# Substitutions in a minibinder against an IS200-like transposase domain

The target was a transposase IS200-like domain-containing protein.

Target sequence: MPFTLPRDKIKDMVEIVYNRNCVYQTAYHVIWCPKYRKRILKGEIAEALRLAITAICIEREWPILTLEIQPDHIHLFVTIPPSQAVADAVKILKGSTARKLFVAFPALKDQLYGGHLWSPSYYVGTAGNVSAETIRHYIERTEHIKGRR

Starting binder sequence: MEIEFTKLEKKSPKSVVIEIKFGNSEGVFVIESDDPEDYQNFPFIVTDEDGNVVFGELNIDPETGNYIIEYELDGEKYEVELVQ

Predicted complex (target, then binder):
Amino acid sequence: MPFTLPRDKIKDMVEIVYNRNCVYQTAYHVIWCPKYRKRILKGEIAEALRLAITAICIEREWPILTLEIQPDHIHLFVTIPPSQAVADAVKILKGSTARKLFVAFPALKDQLYGGHLWSPSYYVGTAGNVSAETIRHYIERTEHIKGRR
Amino acid sequence: MEIEFTKLEKKSPKSVVIEIKFGNSEGVFVIESDDPEDYQNFPFIVTDEDGNVVFGELNIDPETGNYIIEYELDGEKYEVELVQ
């Protein structure tokens, strides 16, 4: 099954929300990592990445619920409209941020074989009504489970 | 509540999809690299409508090539191995 929700299911979700006098879009956990799991997302690089992701999401009208950048991965909790395939949104985020970061920090290319900033792999999950504070809490626990660095 | 992990292979042997089902929620790993270093300690999270959270990471066992998923639910830790 493709991760993008079927159109009929999306219509049902909107109808339910309307009956409760509110409107929302489907929220997703989107997680991706630097190539080779390199711990490069720190300091000025992490700050630049946060600004780049935020700018893309503002321009595309993808409201961010929370954005956590760890040294070796990104967790973006974001709403994406039903007209946008989530796999394509991931490609946009990865492609645009890679180009911007390589321009701003050319030395990154010396650390990355083949000139790719991001691993081609990713994770996407649908989310219920969970607060940004709760999500941030569990992101921090994921770092603890790793038991490294 | 129940969580289920299912490995789905695509046409290409380099492309693997691991589907997660947790109540009415879903998650998907899209794995598109031959490089095992790209799949180590890959984090995930899935939440349901009641606010229950499953979080953890995906690993590849370098000796067997199997996927190892370590996760936490309700403060308890679990491990699942996906063969193949």

All structures and changes in binding described here were computed, not measured in the laboratory.

## S25H/G27Q

The S25H/G27Q mutant was predicted to lose affinity relative to the starting design, which remained the baseline. In binder strand 3, H25 only grazed the target, while Q27 formed hydrogen bonds to target Y123 and T126. Between them, however, binder E26 lost its backbone hydrogen bonds to target T126, suggesting that the new contacts came at the expense of strand pairing.

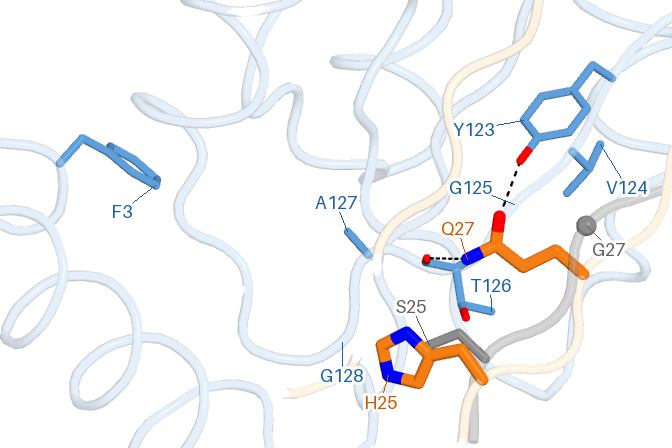
S25H and G27Q are shown near target Y123 through G128, with old side chains gray, new ones orange and target residues blue. Here and below, any dashes link polar atoms that lie close in one sampled model; the text counts only contacts that most of the models share.

## V28E/V30M/E37R

V28E/V30M/E37R performed about on par with the baseline in the prediction and was not kept. Binder positions 28 and 30, in strand 3, still paired with target V124 and Y122 through backbone atoms, which probably explains their tolerance. M30 lay against target Y122 as valine had, and the binder's new loop arginine leaned on target Y36.

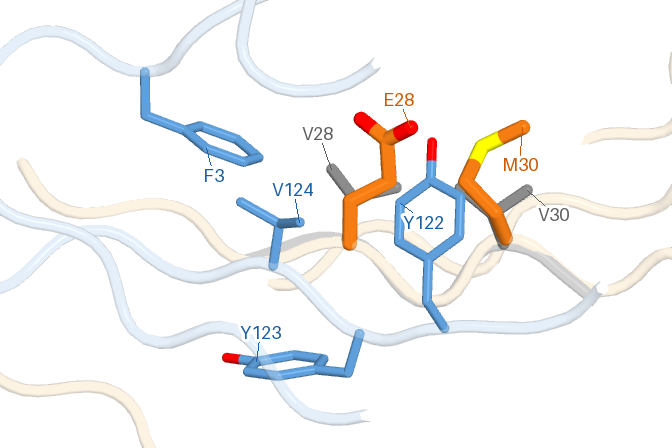
V28E and V30M are shown with target F3, Y122, Y123 and V124.

## G27Y/D38H/N41W

G27Y/D38H/N41W greatly weakened predicted affinity. In the baseline, binder loop residue D38 formed a salt bridge with target K35, N41 in strand 4 contacted target R37 and R148, and G27 lay beside the target strand. Three bulky rings may have been too much to accommodate, but the mutant could not be placed reliably, so the cause remained uncertain.

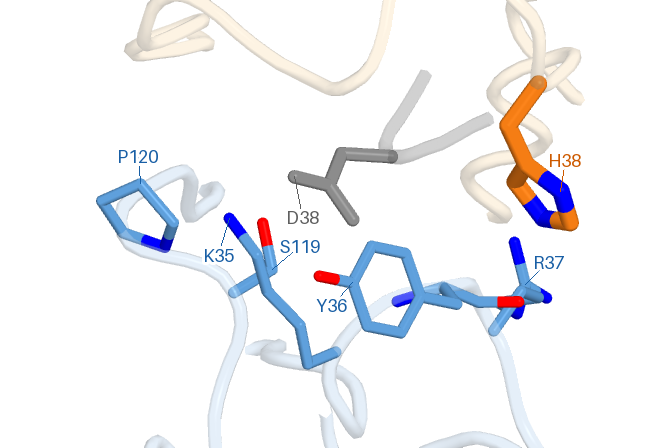
D38H is shown near target K35, Y36, R37 and S119, with the mutant laid onto the earlier design's pose.

## E26Y/D35K

With E26Y/D35K, the binder was expected to bind about as tightly, and the baseline stood. Binder Y26 preserved the backbone hydrogen bonds to target T126 and added packing there, while loop position 35 largely let go of target Y36. Either these changes mattered little or they offset each other.

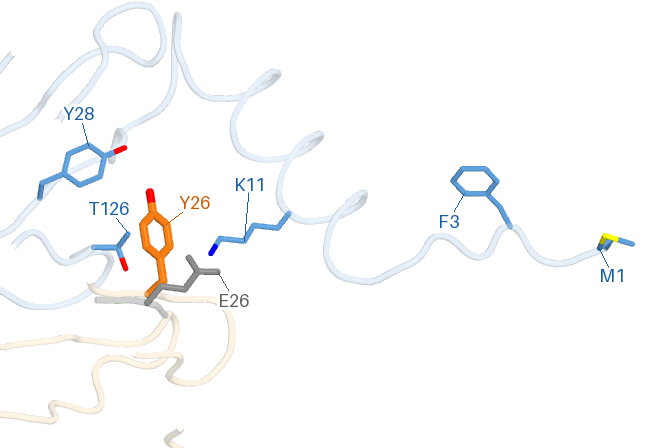
E26Y is shown with target F3, K11, Y28 and T126.

## V53L/I60L

When V53L/I60L was modeled, the complex was stabilized, and this mutant became the baseline. Both positions lie in binder strand 5. L53 rested on target Y138 as valine had, whereas position 60 had no consistent target contact before or after. The longer leucine may cover the aromatic ring better, but an effect of L60 within the binder could not be excluded.

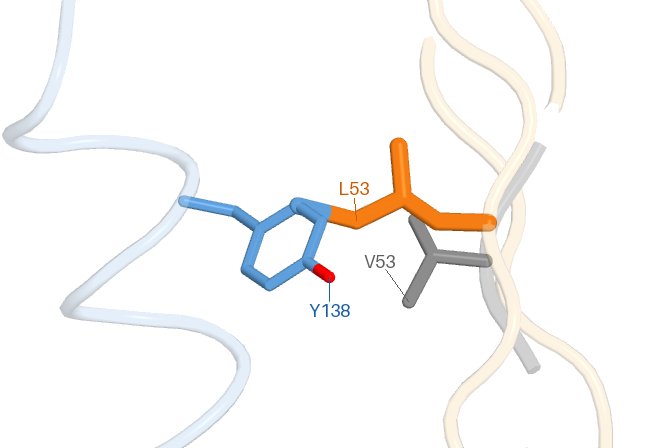
V53L is shown beside target Y138.

## E26L/G27L

The E26L/G27L mutant was predicted to keep roughly the baseline's affinity and was set aside. Binder L26 maintained the pairing with target T126, and L27 added nonpolar contact with target Y123. The binder shifted, and its D38 lost the salt bridge to target K35. Position 27 could evidently accept something larger than glycine.

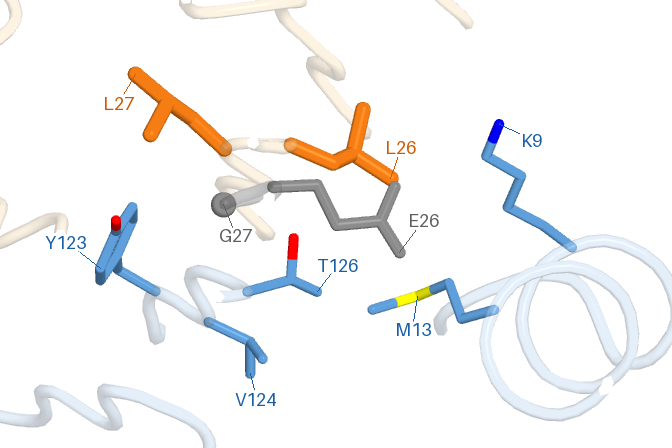
E26L and G27L are shown near target Y123, V124 and T126, with the old binder laid onto the new pose.

## E32D/F42M/I45F

E32D/F42M/I45F performed far better than the baseline in the prediction, and all three substitutions were carried forward. In binder strand 4, F45 retained isoleucine's contacts with target H29, H75 and Y123 and also reached target I31. M42 gave up phenylalanine's packing against target I31, C33, S121 and Y122, and the shorter D32 in strand 3 drew back from target P120 and S121. Binder E57 gained a salt bridge to target R37. This mixture of gains and losses did not readily explain so large an improvement.

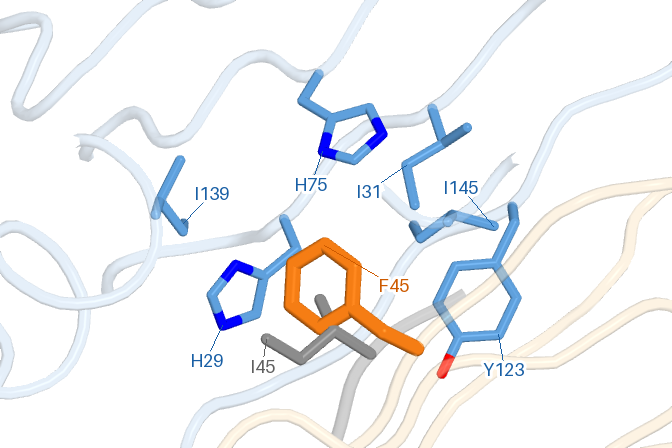
I45F is shown among target H29, I31, H75 and Y123.

## E37D/F45N/D50T

E37D/F45N/D50T lowered predicted affinity. Binder N45 formed a hydrogen bond to target H75 but lost contact with target I31, and the binder moved. In its loops, D37 settled against target Y36 and position 50 stayed off the interface. A small polar amide at 45 probably suited this partly hydrophobic patch poorly.

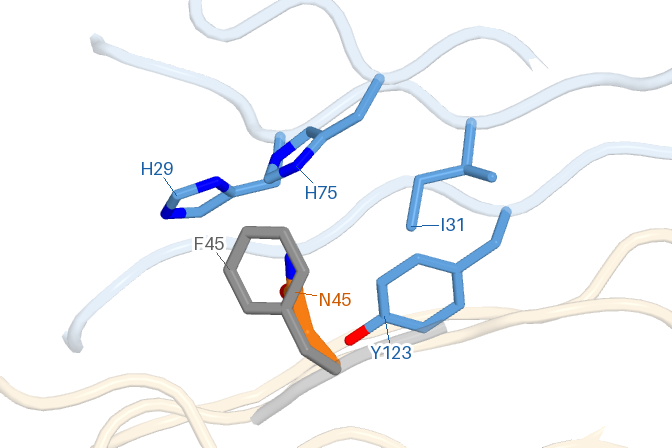
F45N is shown near target H29, I31, H75 and Y123, with the old binder laid onto the new pose.

## D32P/D38E

With D32P/D38E, the binder was expected to bind less tightly. Its P32 pressed against target P120 and S121, while E38 kept the salt bridge to target K35 but left target P120. Proline restricts the backbone and lacks an amide hydrogen, so it may have distorted strand 3 and caused the accompanying shift in pose.

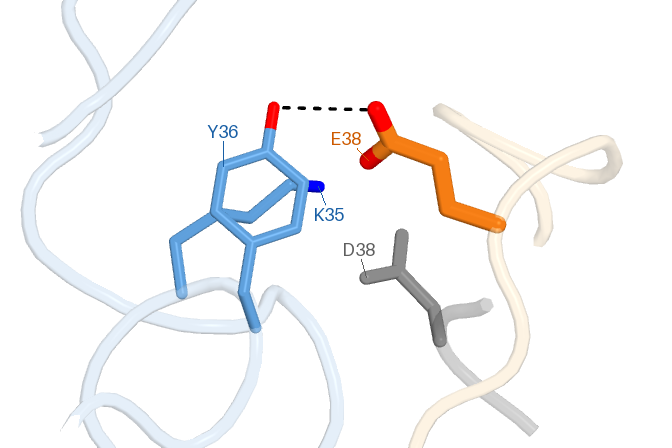
D38E is shown near target K35 and Y36, with the old binder laid onto the new pose.

## F29Y/E37Q

Modeling F29Y/E37Q gave a less stable complex. In binder strand 3, F29 had rested on target Y123; tyrosine also reached target S121 and Y122, while binder Q37 met target Y36. The binder shifted and gained salt bridges to target R136 and E140. These added contacts did not explain the decline.

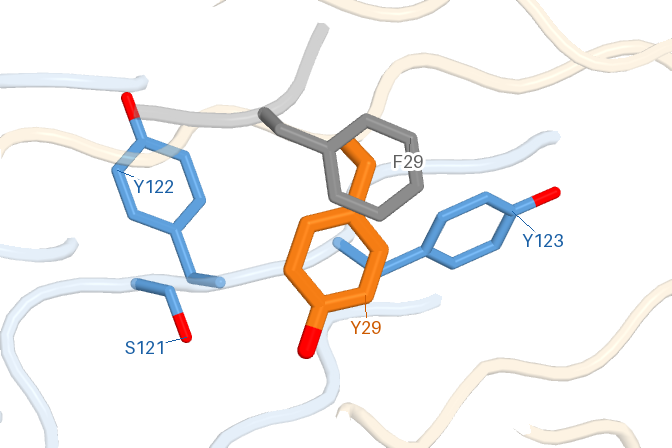
F29Y is shown with target S121, Y122 and Y123.

## D38T/D50K

The D38T/D50K mutant was predicted to retain about the same affinity and was not adopted. Binder T38 lost aspartate's contacts with target K35 and P120, and K50 merely brushed target V130 and T134. The salt bridge to target K35 thus seemed dispensable, although a new one between binder E19 and target K9 may have compensated.

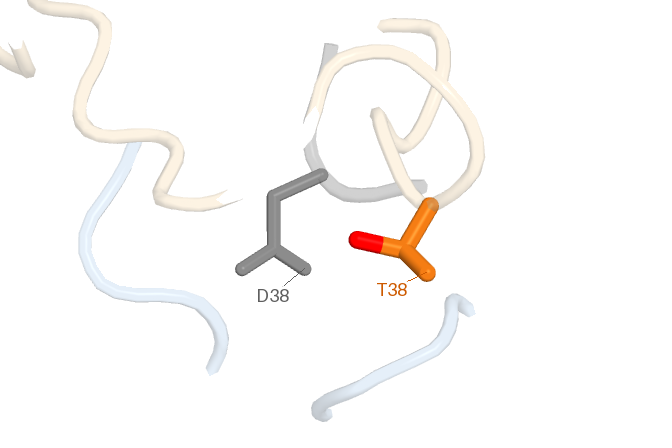
D38T is shown with the old binder laid onto the new pose and no target residue near enough to draw.

## F29R/D50G

F29R/D50G roughly matched the baseline in the prediction and did not replace it. Binder R29 traded aromatic packing on target Y123 for a hydrogen bond to target S121, while G50 made no lasting contact. Because the binder adopted a different pose, the tie said little about arginine's fit in the original arrangement.

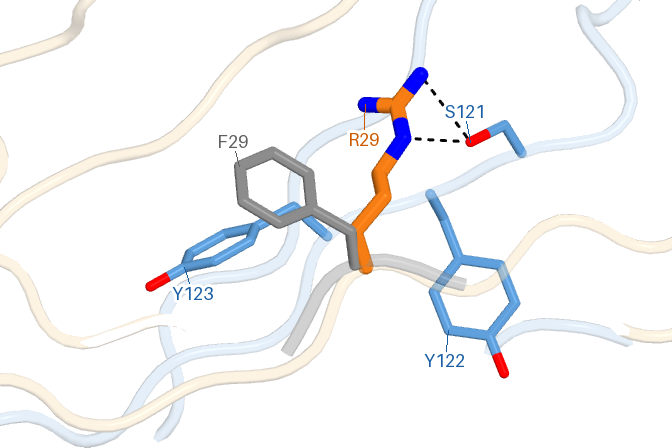
F29R is shown with target S121, Y122 and Y123.

## M42F/F45I

M42F/F45I improved predicted affinity and became the baseline. The binder's restored F42 lay against target S121 and Y122, plausibly filling space that methionine had left open, and I45 reached target H29, I31 and H75 just as phenylalanine had.

This design differed from the V53L/I60L baseline only by E32D, which isolated that substitution as the source of a large predicted gain. Binder D32 now made the same backbone hydrogen bond to target S121 as glutamate had, without packing on target P120. The shorter side chain may let the adjoining loop sit better, though the contacts did not establish this.

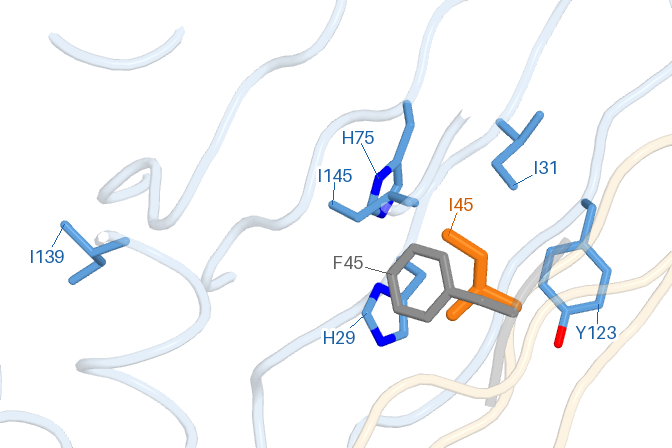
F45I is shown among target H29, I31, H75 and Y123.

## F42Y/L53V

With F42Y/L53V, the binder was expected to bind much less tightly. Its Y42 added hydrogen bonds to the backbone of target S121 and Y122, and V53 still touched target Y138, but binder I45 lost target I31 and binder S25 lost its bond to target T126. Accommodating the hydroxyl may have disturbed nearby packing, or the shorter valine may have covered the target less well.

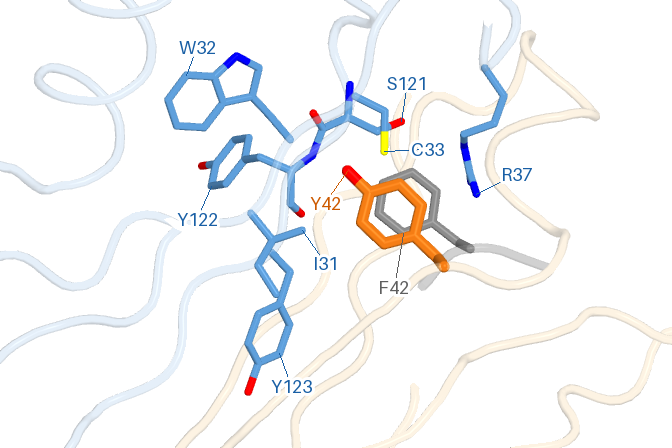
F42Y is shown with target I31, C33, S121 and Y122.

## E26P/F29W/E37N

When E26P/F29W/E37N was modeled, the complex was strongly destabilized. Binder P26 still paired with target T126, W29 lay on target Y123, and N37 touched target Y36 and R37. Hydrogen bonds from binder S25 to target T126 and from binder position 37 to target R37 disappeared. Proline may have strained the strand, but these modest contact changes hardly accounted for the size of the loss.

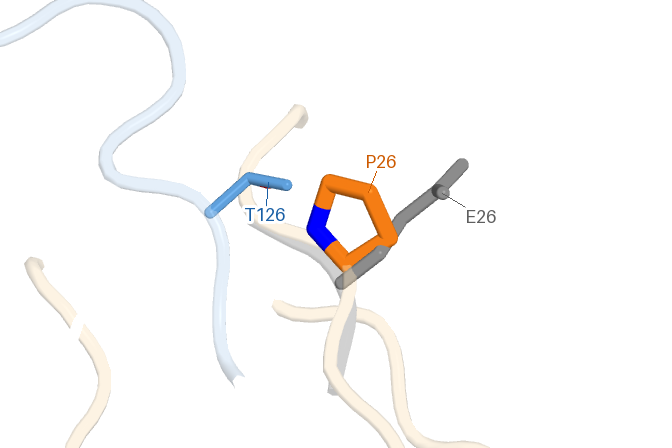
E26P is shown beside target T126.

## E26G/F29R/F55R

The E26G/F29R/F55R mutant was predicted to lose much of the baseline's affinity. In binder strand 5, R55 abandoned phenylalanine's contact with target I145, and L53 left target Y138 as the pose shifted. Binder G26 kept only its backbone pairing with target T126, while R29 contacted target Y122 and Y123. Placing a charge at a hydrophobic contact was a plausible cause, as was loosening a strand with glycine.

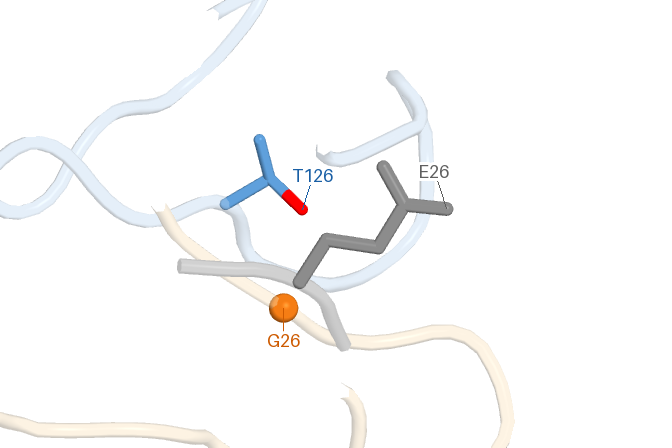
E26G is shown beside target T126, with the old binder laid onto the new pose.

## S12D/S25I

S12D/S25I sharply reduced predicted affinity. Binder position 12, in strand 1, had no stable target contact either way. Binder I25 touched target T126 but lacked the hydroxyl that had bonded to its backbone, and the binder's loop rearranged against target K35, Y36 and R37. Losing serine's hydrogen bond may have loosened the paired strands, though D12 could have acted indirectly.

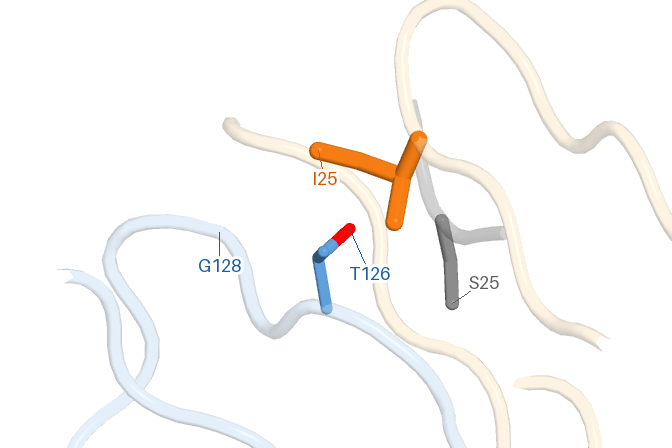
S25I is shown with target T126 and G128.

## F42Q/G56I

F42Q/G56I performed worse than the baseline in the prediction. Binder Q42 formed hydrogen bonds to target S119 and S121 but lost the packing on target Y122, while position 56 in strand 5 stayed out of contact. Polar bonds seemed a poor replacement for the ring, although the binder sat in a different pose, making that reading tentative.

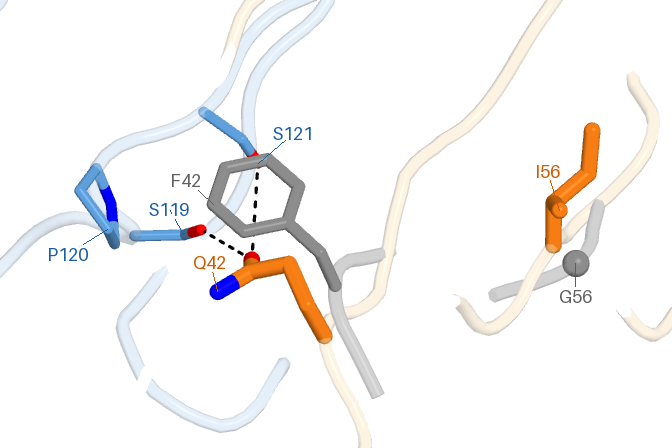
F42Q and G56I are shown with target S119, P120 and S121, with the old binder laid onto the new pose.

## F29W/P43Y

With F29W/P43Y, weaker binding was expected. In binder strand 4, P43 had nestled against target I31 and H73; tyrosine met target R37 instead. Binder W29 only skimmed target Y123 and its neighbors as the pose shifted. The larger rings probably fitted these surfaces less closely.

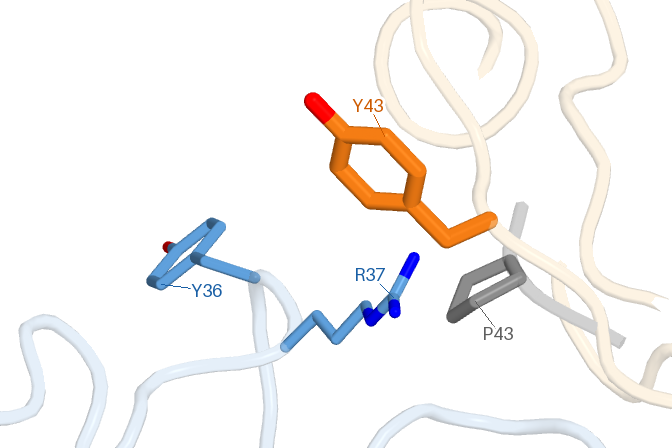
P43Y is shown near target Y36 and R37, with the old binder laid onto the new pose.

## The final design

The best design overall carried E32D/V53L/I60L and was predicted to bind far better than the starting binder.

Final sequence: MEIEFTKLEKKSPKSVVIEIKFGNSEGVFVIDSDDPEDYQNFPFIVTDEDGNLVFGELNLDPETGNYIIEYELDGEKYEVELVQ

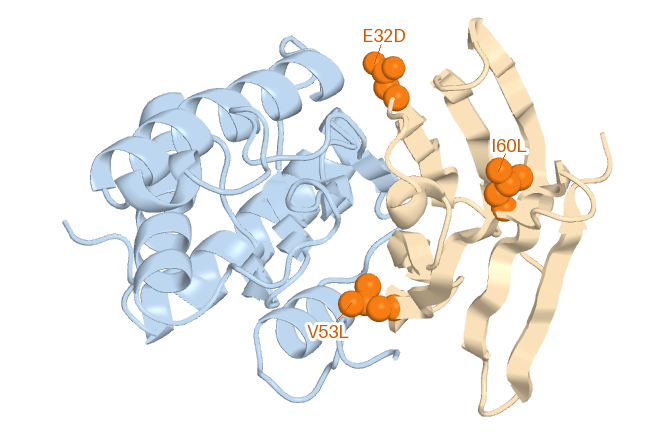
The final complex is shown with the target pale blue, the binder pale orange and the E32D/V53L/I60L side chains as orange spheres.

## What this target wants from a binder

The predictions favored a binder strand whose positions 26, 28 and 30 paired backbone to backbone with target T126, V124 and Y122. Several side chains were tolerated there, but mutants with proline or glycine at 26 fared badly. Nearby, they favored serine at binder position 25, phenylalanine at 29 and, most clearly, aspartate over glutamate at 32.

They also favored nonpolar packing alongside that strand: binder F42 on target S121 and Y122, P43 on target I31 and H73, I45 on target H29, I31 and H75, L53 on target Y138, and F55 on target I145. Mutants with more polar side chains at binder positions 42, 45 or 55, a bulky ring at 43 or proline at 32 all lost predicted affinity. Those choices are best avoided, although each was tested alongside other substitutions. Extra hydrogen bonds and salt bridges were no reliable sign of improvement, so preserve the strand pairing and hydrophobic fit first.